The target was a bacterial DUF1934 domain-containing protein.

Target sequence: MEENYLISIRGRQMVNDQTSEIEVTAFGSYIKKNGKRFITYKEYDKDTNHSQTSVLKVEDSRCITLMRGGMDGTRLILENGKRHMCQYSTEYGQMMLGVYTSNVDNQLTDEGGRLIVNYTLDLNANLSSVNQIYITVKEVDHKNVKIRTAGKGPAAAGNPVSHSQSAGSAGAACQ

Starting binder sequence: LSEMRKILSSLSGTESYKKAKEFTREVVKKKLPNISPEELDKRSIDLLELVYLNIGNPGYSSN

Folding the sequences together gives this model.
Amino acid sequence: MEENYLISIRGRQMVNDQTSEIEVTAFGSYIKKNGKRFITYKEYDKDTNHSQTSVLKVEDSRCITLMRGGMDGTRLILENGKRHMCQYSTEYGQMMLGVYTSNVDNQLTDEGGRLIVNYTLDLNANLSSVNQIYITVKEVDHKNVKIRTAGKGPAAAGNPVSHSQSAGSAGAACQ
Amino acid sequence: LSEMRKILSSLSGTESYKKAKEFTREVVKKKLPNISPEELDKRSIDLLELVYLNIGNPGYSSN
Repeated sequence: MEENYLISIRGRQMVNDQTSEIEVTAFGSYIKKNGKRFITYKEYDKDTNHSQTSVLKVEDSRCITLMRGGMDGTRLILENGKRHMCQYSTEYGQMMLGVYTSNVDNQLTDEGGRLIVNYTLDLNANLSSVNQIYITVKEVDHKNVKIRTAGKGPAAAGNPVSHSQSAGSAGAACQ
Repeated sequence: LSEMRKILSSLSGTESYKKAKEFTREVVKKKLPNISPEELDKRSIDLLELVYLNIGNPGYSSN
């Protein structure tokens, strides 16, 4: 699949009334398959100096699955109104996280759009965080010769140009 | 990234933080049963921070 979409992800996380925000933009794929939608993008893992694929599987209008690192990786199930014990892979083995999803606002179409998810994360029912993610998916216009990558904040090095087919091949994206 | 670490550090005295850290401590201890108490404490805190840095932001691009 060509990386013909601009994926913008903004996360807001609150723990005990203190808030942190992160914003990431990357080129990725938007795949429509068997009535489901898949948002894929690459991230750069500084600890391994390796790119890592993240997949957001939109199961239906009310359920999202986030996957990183394949079957032994991180798998979050964000199902509207439900709490799931989700797998998180660490260098020390697997651990289970409590994830409760209060709302899924799914405004995705075959052309792209917006997805907003509100969920909480806890460690064995402790230190709960309240999280909101905003995701936009926009098809890249190949006739637009200027496409800027806005990877600011801690993820600004998320595209260290080791993956030339993402924004790096964008020198051809408007070509 | 450092902002979430500062937030979590500011909560280190709370009961909820201590219980969450005990959870990550058990994960580390299970893998490294002979780890020194000082190194166990450090790795338990690091793992706790990584959870919120990685899981709280699905667009997070390593570290």

All structures and binding outcomes reported here were computed, not measured.

## Variant 1

Carrying I7W+Y17L, the binder was predicted to bind less readily than the template, the best design so far and here the starting sequence. Trp7 left the target's Gln18 and Thr19 for Val15, Asn16 and Leu127, while Leu17 kept the tyrosine's contact with Leu127. The pose shifted and binder Ser10 lost its hydrogen bond to target Gln18, possibly because the bulky indole displaced the first helix.

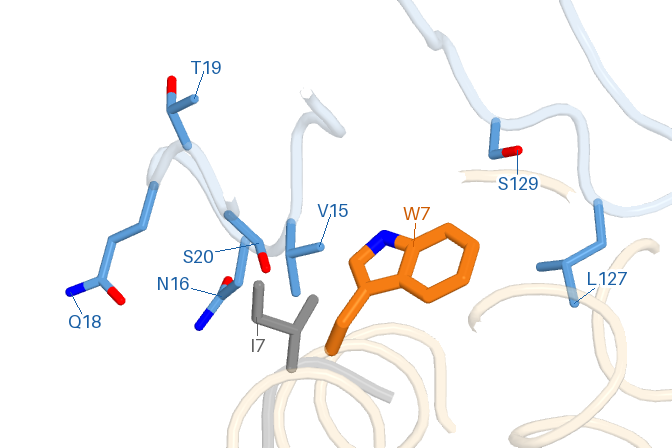
I7W near target Val15, Asn16, Gln18 and Leu127, with the old side chain gray, the new one orange and target residues blue. Throughout, dashed lines are the polar contacts of just the one model drawn; the description keeps to bonds found in a majority of the models.

## Variant 2

Against the template, S10T+Y60F ranked about equally for predicted binding. Thr10 preserved the hydroxyl and its hydrogen bond to target Gln18. In the binder's tail, Phe60 still packed on target Ile22, adding Val24 and backbone hydrogen bonds to Glu43 and Arg68. These conservative replacements appeared tolerated, but the template was kept.

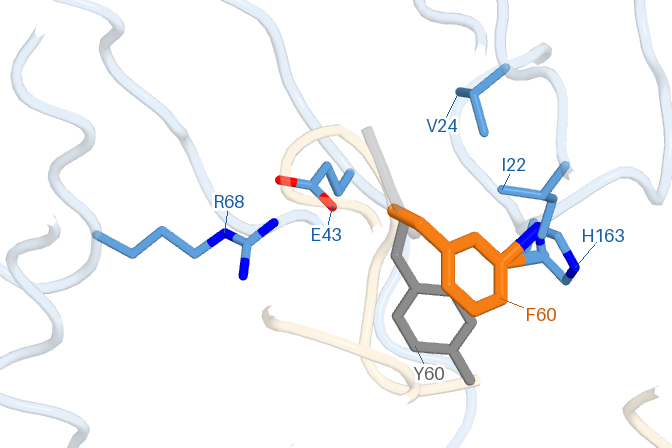
Y60F with target Ile22, Val24, Glu43 and Arg68.

## Variant 3

The binder with K19Q+N54V fell far short of the template in predicted binding. Gln19 packed on target Asn126 as lysine had. Val54, in the third helix, retained a backbone hydrogen bond to target Arg68 but lost asparagine's hydrogen bond and packing with Tyr88. The pose shifted, and binder Leu8, Ser16 and Tyr17 lost contact with target Leu127. Removing the polar side chain at 54 was the likelier cause.

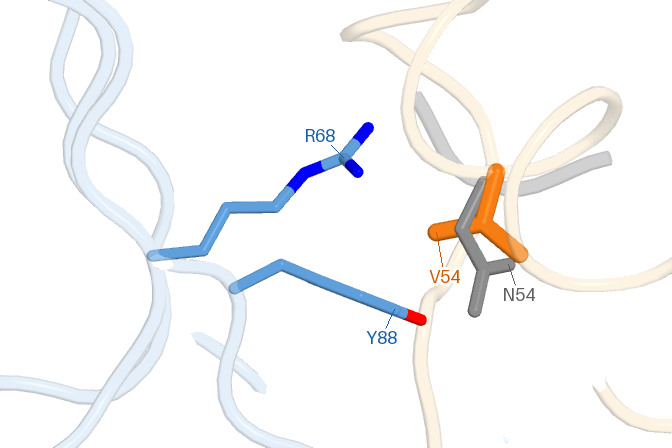
N54V with target Arg68 and Tyr88.

## Variant 4

With M4L+L47V in place, the binder was expected to bind better. Leu4 kept target Gln13 but released Val15, and Val47 kept Thr90 while exchanging Met95 for Tyr92. Binder Leu48 and Val51 gained target Leu123 and Leu121, respectively, although binder Arg43 lost its salt bridge to Glu91. The shorter side chain at 47 may have let the third helix settle against these leucines. Both replacements entered the template.

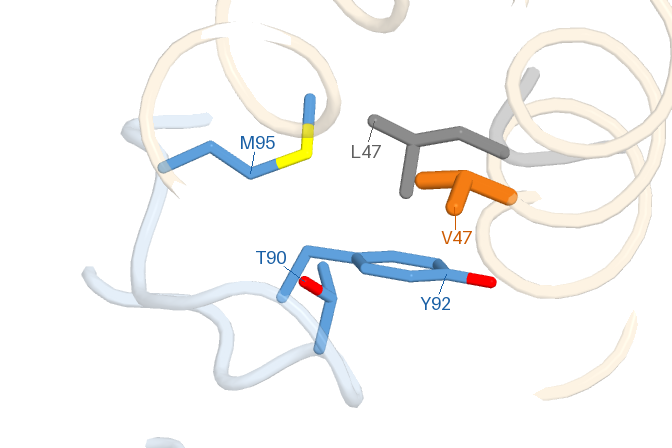
L47V with target Thr90, Tyr92 and Met95.

## Variant 5

L53F+N57S gave a binder predicted to engage the target less readily. Leu53 had only grazed target Ile22, and Phe53 found no stable partner. Ser57 traded asparagine's packing on Ile22 for a backbone hydrogen bond to Arg68. Binder Val51 also lost target Leu121 and Leu123, so the new polar contact apparently did not compensate for lost packing.

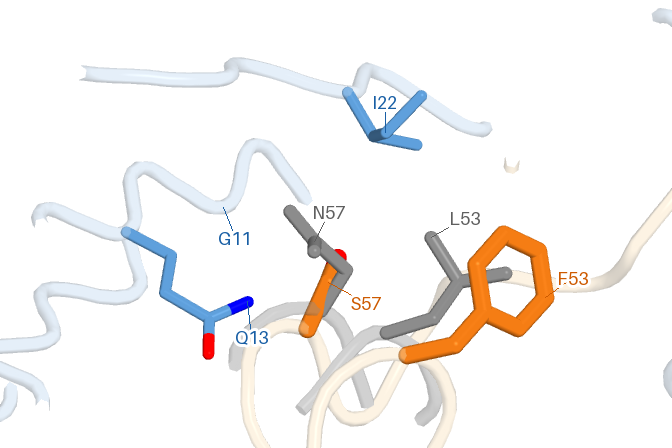
N57S and L53F with target Gly11, Gln13 and Ile22.

## Variant 6

Compared with the template, L8F+L11W ranked far lower for predicted binding. Phe8 lost leucine's light contact with target Val15 and Leu127, while Trp11 spread from Asn16 onto both. Binder Leu48 and Val51 lost target Leu123 and Leu121. As in variant 1, added aromatic bulk on the first helix seemed to disturb packing elsewhere.

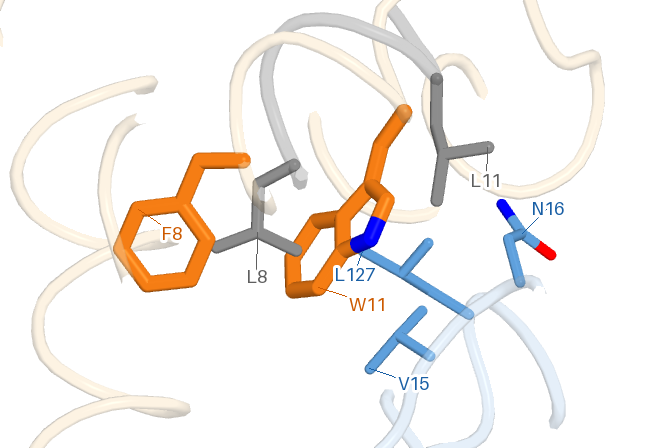
L11W and L8F with target Val15, Asn16 and Leu127.

## Variant 7

The binder with L11V+V27Q roughly matched the template in predicted binding. Val11 still packed on target Asn16, suggesting that a small aliphatic residue sufficed. In the second helix, Gln27 kept valine's contacts with target Tyr92 and Met95 and added a hydrogen bond to the Tyr92 backbone, while binder Val47 lost Thr90. Neither replacement was retained.

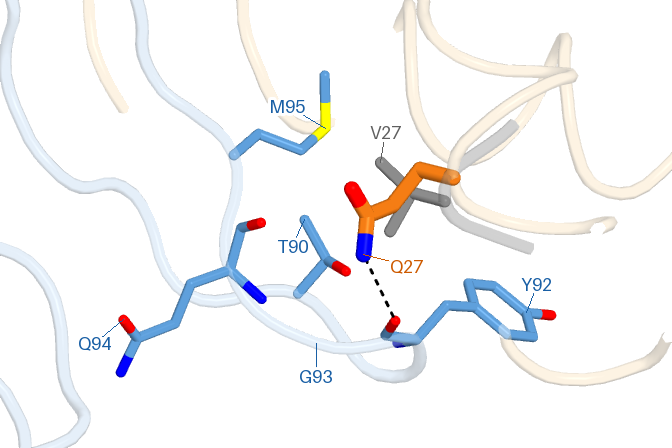
V27Q with target Tyr92, Gly93 and Met95.

## Variant 8

With F23V+I55M, the modelled binding improved. Val23 kept target Leu123 but gave up phenylalanine's contacts with Met95 and Asn124. Met55 preserved isoleucine's packing on target Leu76, Tyr88, Leu97 and Leu121 and also reached Thr74. A longer, flexible side chain may have fitted this hydrophobic patch better, although its effect was not separated from that of Val23. The pair was carried forward.

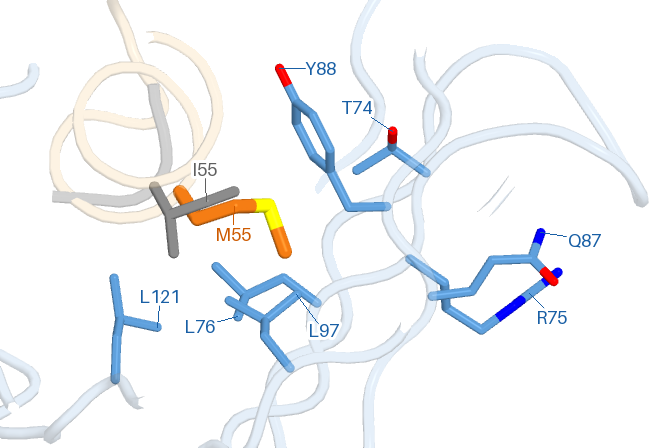
I55M with target Thr74, Leu76, Tyr88, Leu97 and Leu121.

## Variant 9

Bearing V28N+G59E, the binder was predicted to bind far less readily. No reliable pose emerged, so the new contacts were unknown. In the template, Val28 packed on target Tyr92, and Gly59 lay close to Ile9, Val24, Tyr41 and Glu43. Asparagine may have weakened the nonpolar contact, or glutamate may have brought unwelcome bulk and charge near Glu43.

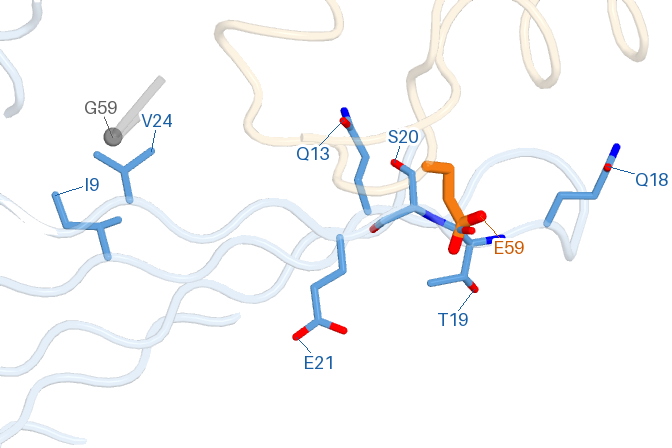
G59E laid onto the earlier design's pose, with target Ile9, Ser20, Glu21 and Val24.

## Variant 10

Relative to the template, A20Y+L32Y ranked far lower for predicted binding. This complex could not be modelled with confidence either. Ala20 had sat against target Leu123, Asn126 and Leu127, and Leu32, in the loop after the second helix, against Tyr92. A large ring could have crowded either site.

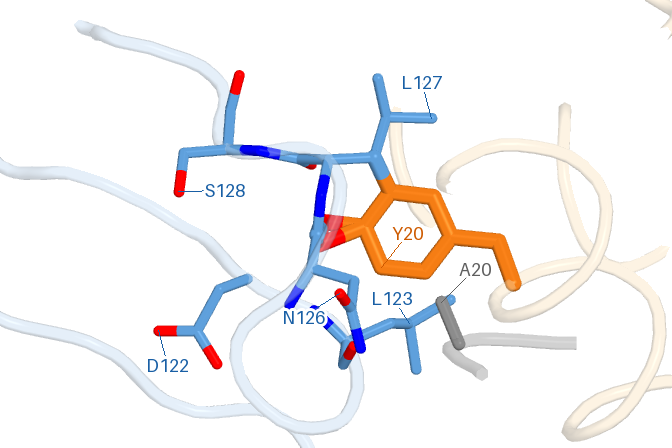
A20Y with target Leu123, Asn126 and Leu127.

## Variant 11

The binder with L50D+G56P underperformed the template in the predictions. Asp50 kept the backbone hydrogen bond to target Tyr88 and added a side-chain one. Pro56 packed on target Tyr119, which glycine had only brushed. However, the pose shifted, and binder Asn54 and Met55 lost packing on Tyr88 and Leu97, respectively. The rigid proline may have distorted the end of the third helix.

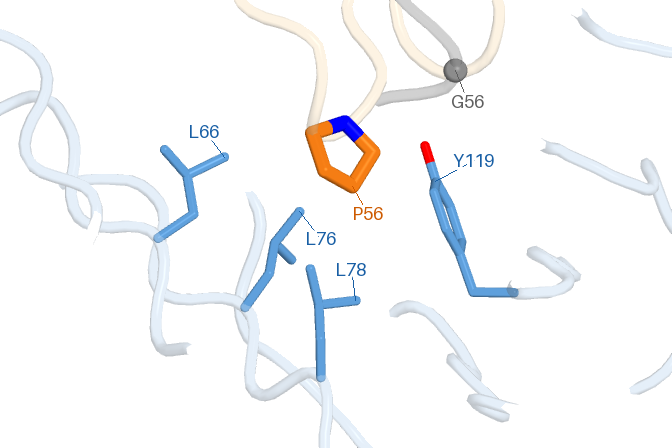
G56P, with the old binder laid onto the new pose, near target Leu66, Leu76 and Tyr119.

## Variant 12

With Y17R+Y60E in place, the binder was expected to bind far worse. The modelling yielded no dependable pose. Tyr17 had packed on target Leu127 and Tyr60 on Ile22, so both replacements put charge where a ring had met an aliphatic side chain, a plausible reason for the decline.

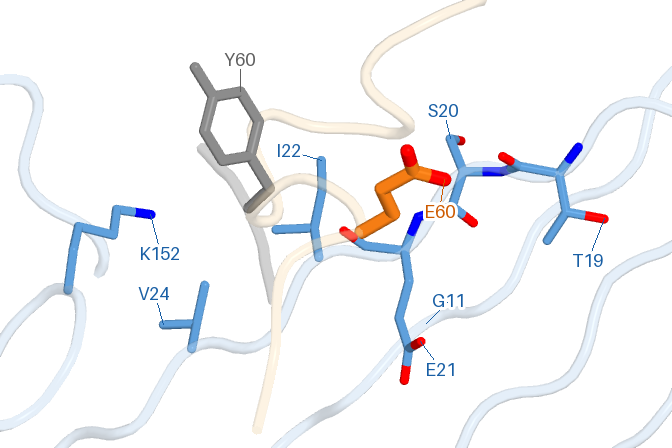
Y60E laid onto the earlier design's pose, with target Ser20, Glu21, Ile22 and Val24.

## Variant 13

R43K+Y52S left the binder far less ready to bind, according to the predictions. Lys43 reproduced arginine's hydrogen bond and packing with target Tyr92. Ser52 kept only its backbone hydrogen bond to target Gln13, losing tyrosine's packing on Leu123, Leu127 and Ser129 and its hydrogen bonds to the Asn126 and Leu127 backbone. This pointed to Tyr52 as an anchor that used both ring and hydroxyl.

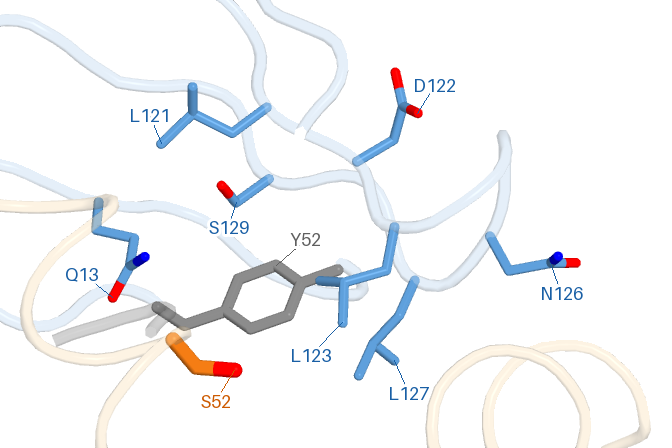
Y52S with target Gln13, Leu123, Asn126, Leu127 and Ser129.

## Variant 14

Set against the template, E3R+N54D ranked higher for predicted binding. Glu3 had scarcely reached the target, whereas Arg3 hydrogen-bonded to the Thr19 backbone and packed on Ser20. Asp54 kept asparagine's hydrogen bond and packing with target Tyr88 and formed a salt bridge with Arg68. Together, these gains apparently outweighed the like charge of nearby target Glu43 and the loss of backbone hydrogen bonds from binder Leu50 and Pro58. This variant became the template.

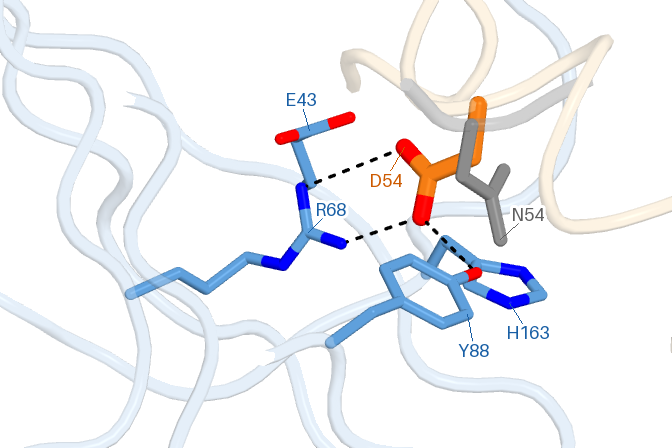
N54D with target Glu43, Arg68 and Tyr88.

## Variant 15

The binder with L4E+L32A trailed the template in predicted binding. Leu4 had packed on target Gln13 and Leu32 on Tyr92, and neither new residue held a stable contact. Binder Arg3 also lost target Thr19 and Ser20. Both sites may have needed a sizeable nonpolar side chain, but their contributions could not be separated.

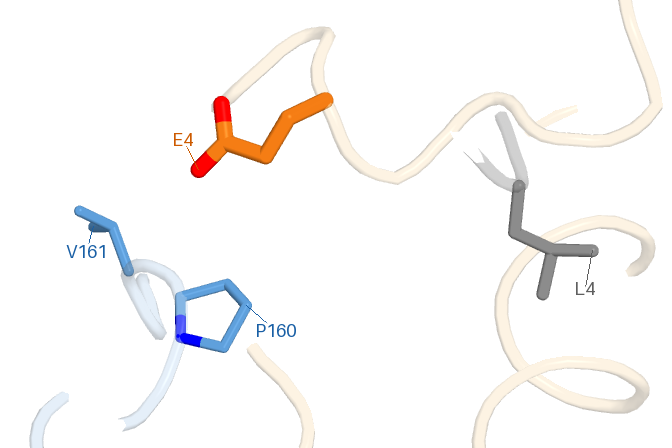
L4E, with the old binder laid onto the new pose, near target Pro160 and Val161.

## Variant 16

With V28M+D54G, the computed binding was far worse. Met28 still packed on target Tyr92, but Gly54 lost the Arg68 salt bridge and its contacts with Tyr88, and the pose shifted. Together with variant 3, this suggested that position 54 needed a side chain able to hydrogen-bond to Tyr88. Glycine may also have loosened the helix.

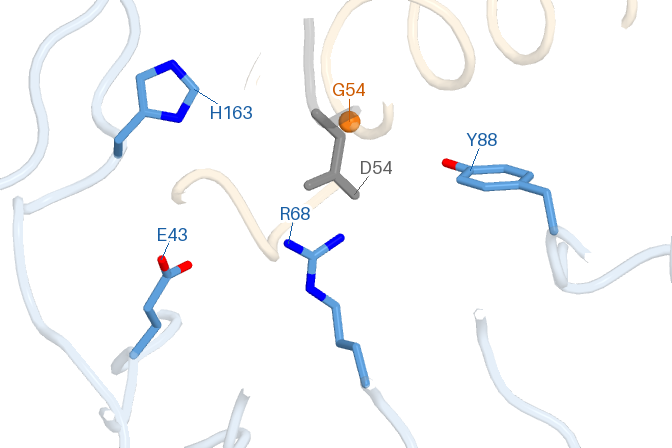
D54G with target Glu43, Arg68 and Tyr88.

## Variant 17

Carrying L50D+S62Y, the binder was predicted to bind about as before. Asp50, like leucine, only skimmed target Tyr88. Tyr62 exchanged serine's faint contacts around target Tyr41 and Ser162 for an equally faint one with Gln165. Both positions appeared peripheral, and the template was unchanged. The tolerance of Asp50 here made Pro56 the likelier liability in variant 11.

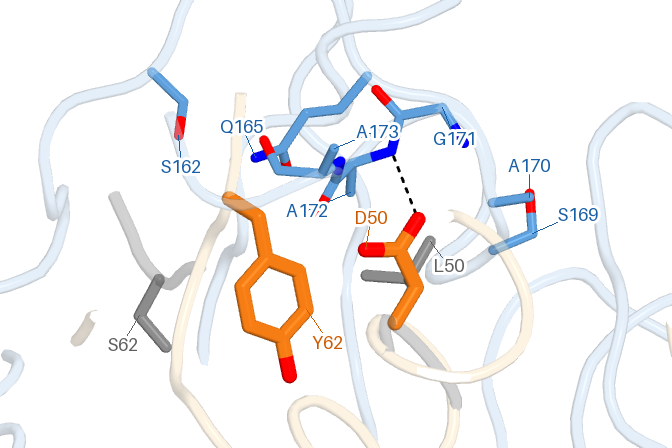
S62Y and L50D, with the old binder laid onto the new pose, near target Ser162 and Gln165.

## Variant 18

Compared with the template, A20Y+S62G ranked far lower for predicted binding. Tyr20 kept alanine's packing partners and added hydrogen bonds to the backbone of target Asn126, Leu127 and Ser128, while Gly62 made no lasting contact. However, binder Leu4 lost target Gln13, and Leu8 lost Val15 and Leu127. Since variant 10 also contained Tyr20, the ring plausibly displaced neighboring contacts, although it was never tested alone.

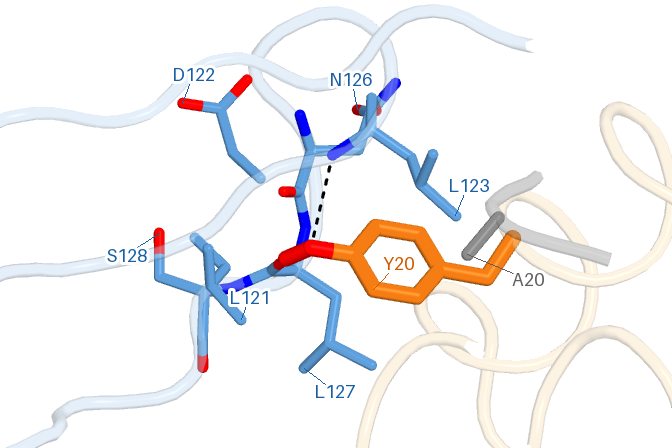
A20Y with target Leu123, Asn126, Leu127 and Ser128.

## Final design

Variant 14 was the best design overall, carrying E3R+M4L+F23V+L47V+N54D+I55M. It ranked far above the starting binder for predicted binding, and its interface was modelled with confidence.

Final binder sequence: LSRLRKILSSLSGTESYKKAKEVTREVVKKKLPNISPEELDKRSIDVLELVYLDMGNPGYSSN

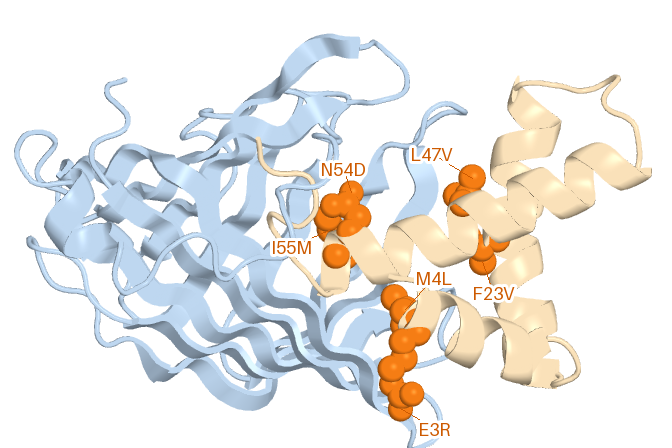
The final complex, with the target pale blue, the binder pale orange and side chains that differ from the start as orange spheres.

## What the predictions favored

Because replacements came in pairs, preferences at single positions remained inferences. The predictions favored an interface centered on the binder's third helix. There, Tyr52 supplied a ring and hydroxyl for the target's Leu123–Leu127 loop, and Val51 and a flexible Met55 covered the hydrophobic surface around target Tyr88 and Leu97. Position 54 suited a short hydrogen-bonding side chain, with aspartate engaging both target Tyr88 and Arg68.

Around this core, the favored binder placed a small Ala20 and an aromatic Tyr17 against target Leu127, and aliphatic Val28, Leu32 and Val47 against target Tyr92. Its first helix presented modest aliphatic residues at 4, 7, 8 and 11, with Arg3 reaching the backbone of target Thr19. Conservative changes at binder positions 10, 11 and 60, glutamine at 27, aspartate at 50 and tyrosine at 62 appeared tolerated.

The predictions disfavored variants with large aromatics at binder positions 7, 8, 11 or 20, serine at 52, valine or glycine at 54, proline at 56, or new charges at 4, 17, 59 or 60. Extra local contacts did not generally improve predicted binding when established packing elsewhere was disrupted.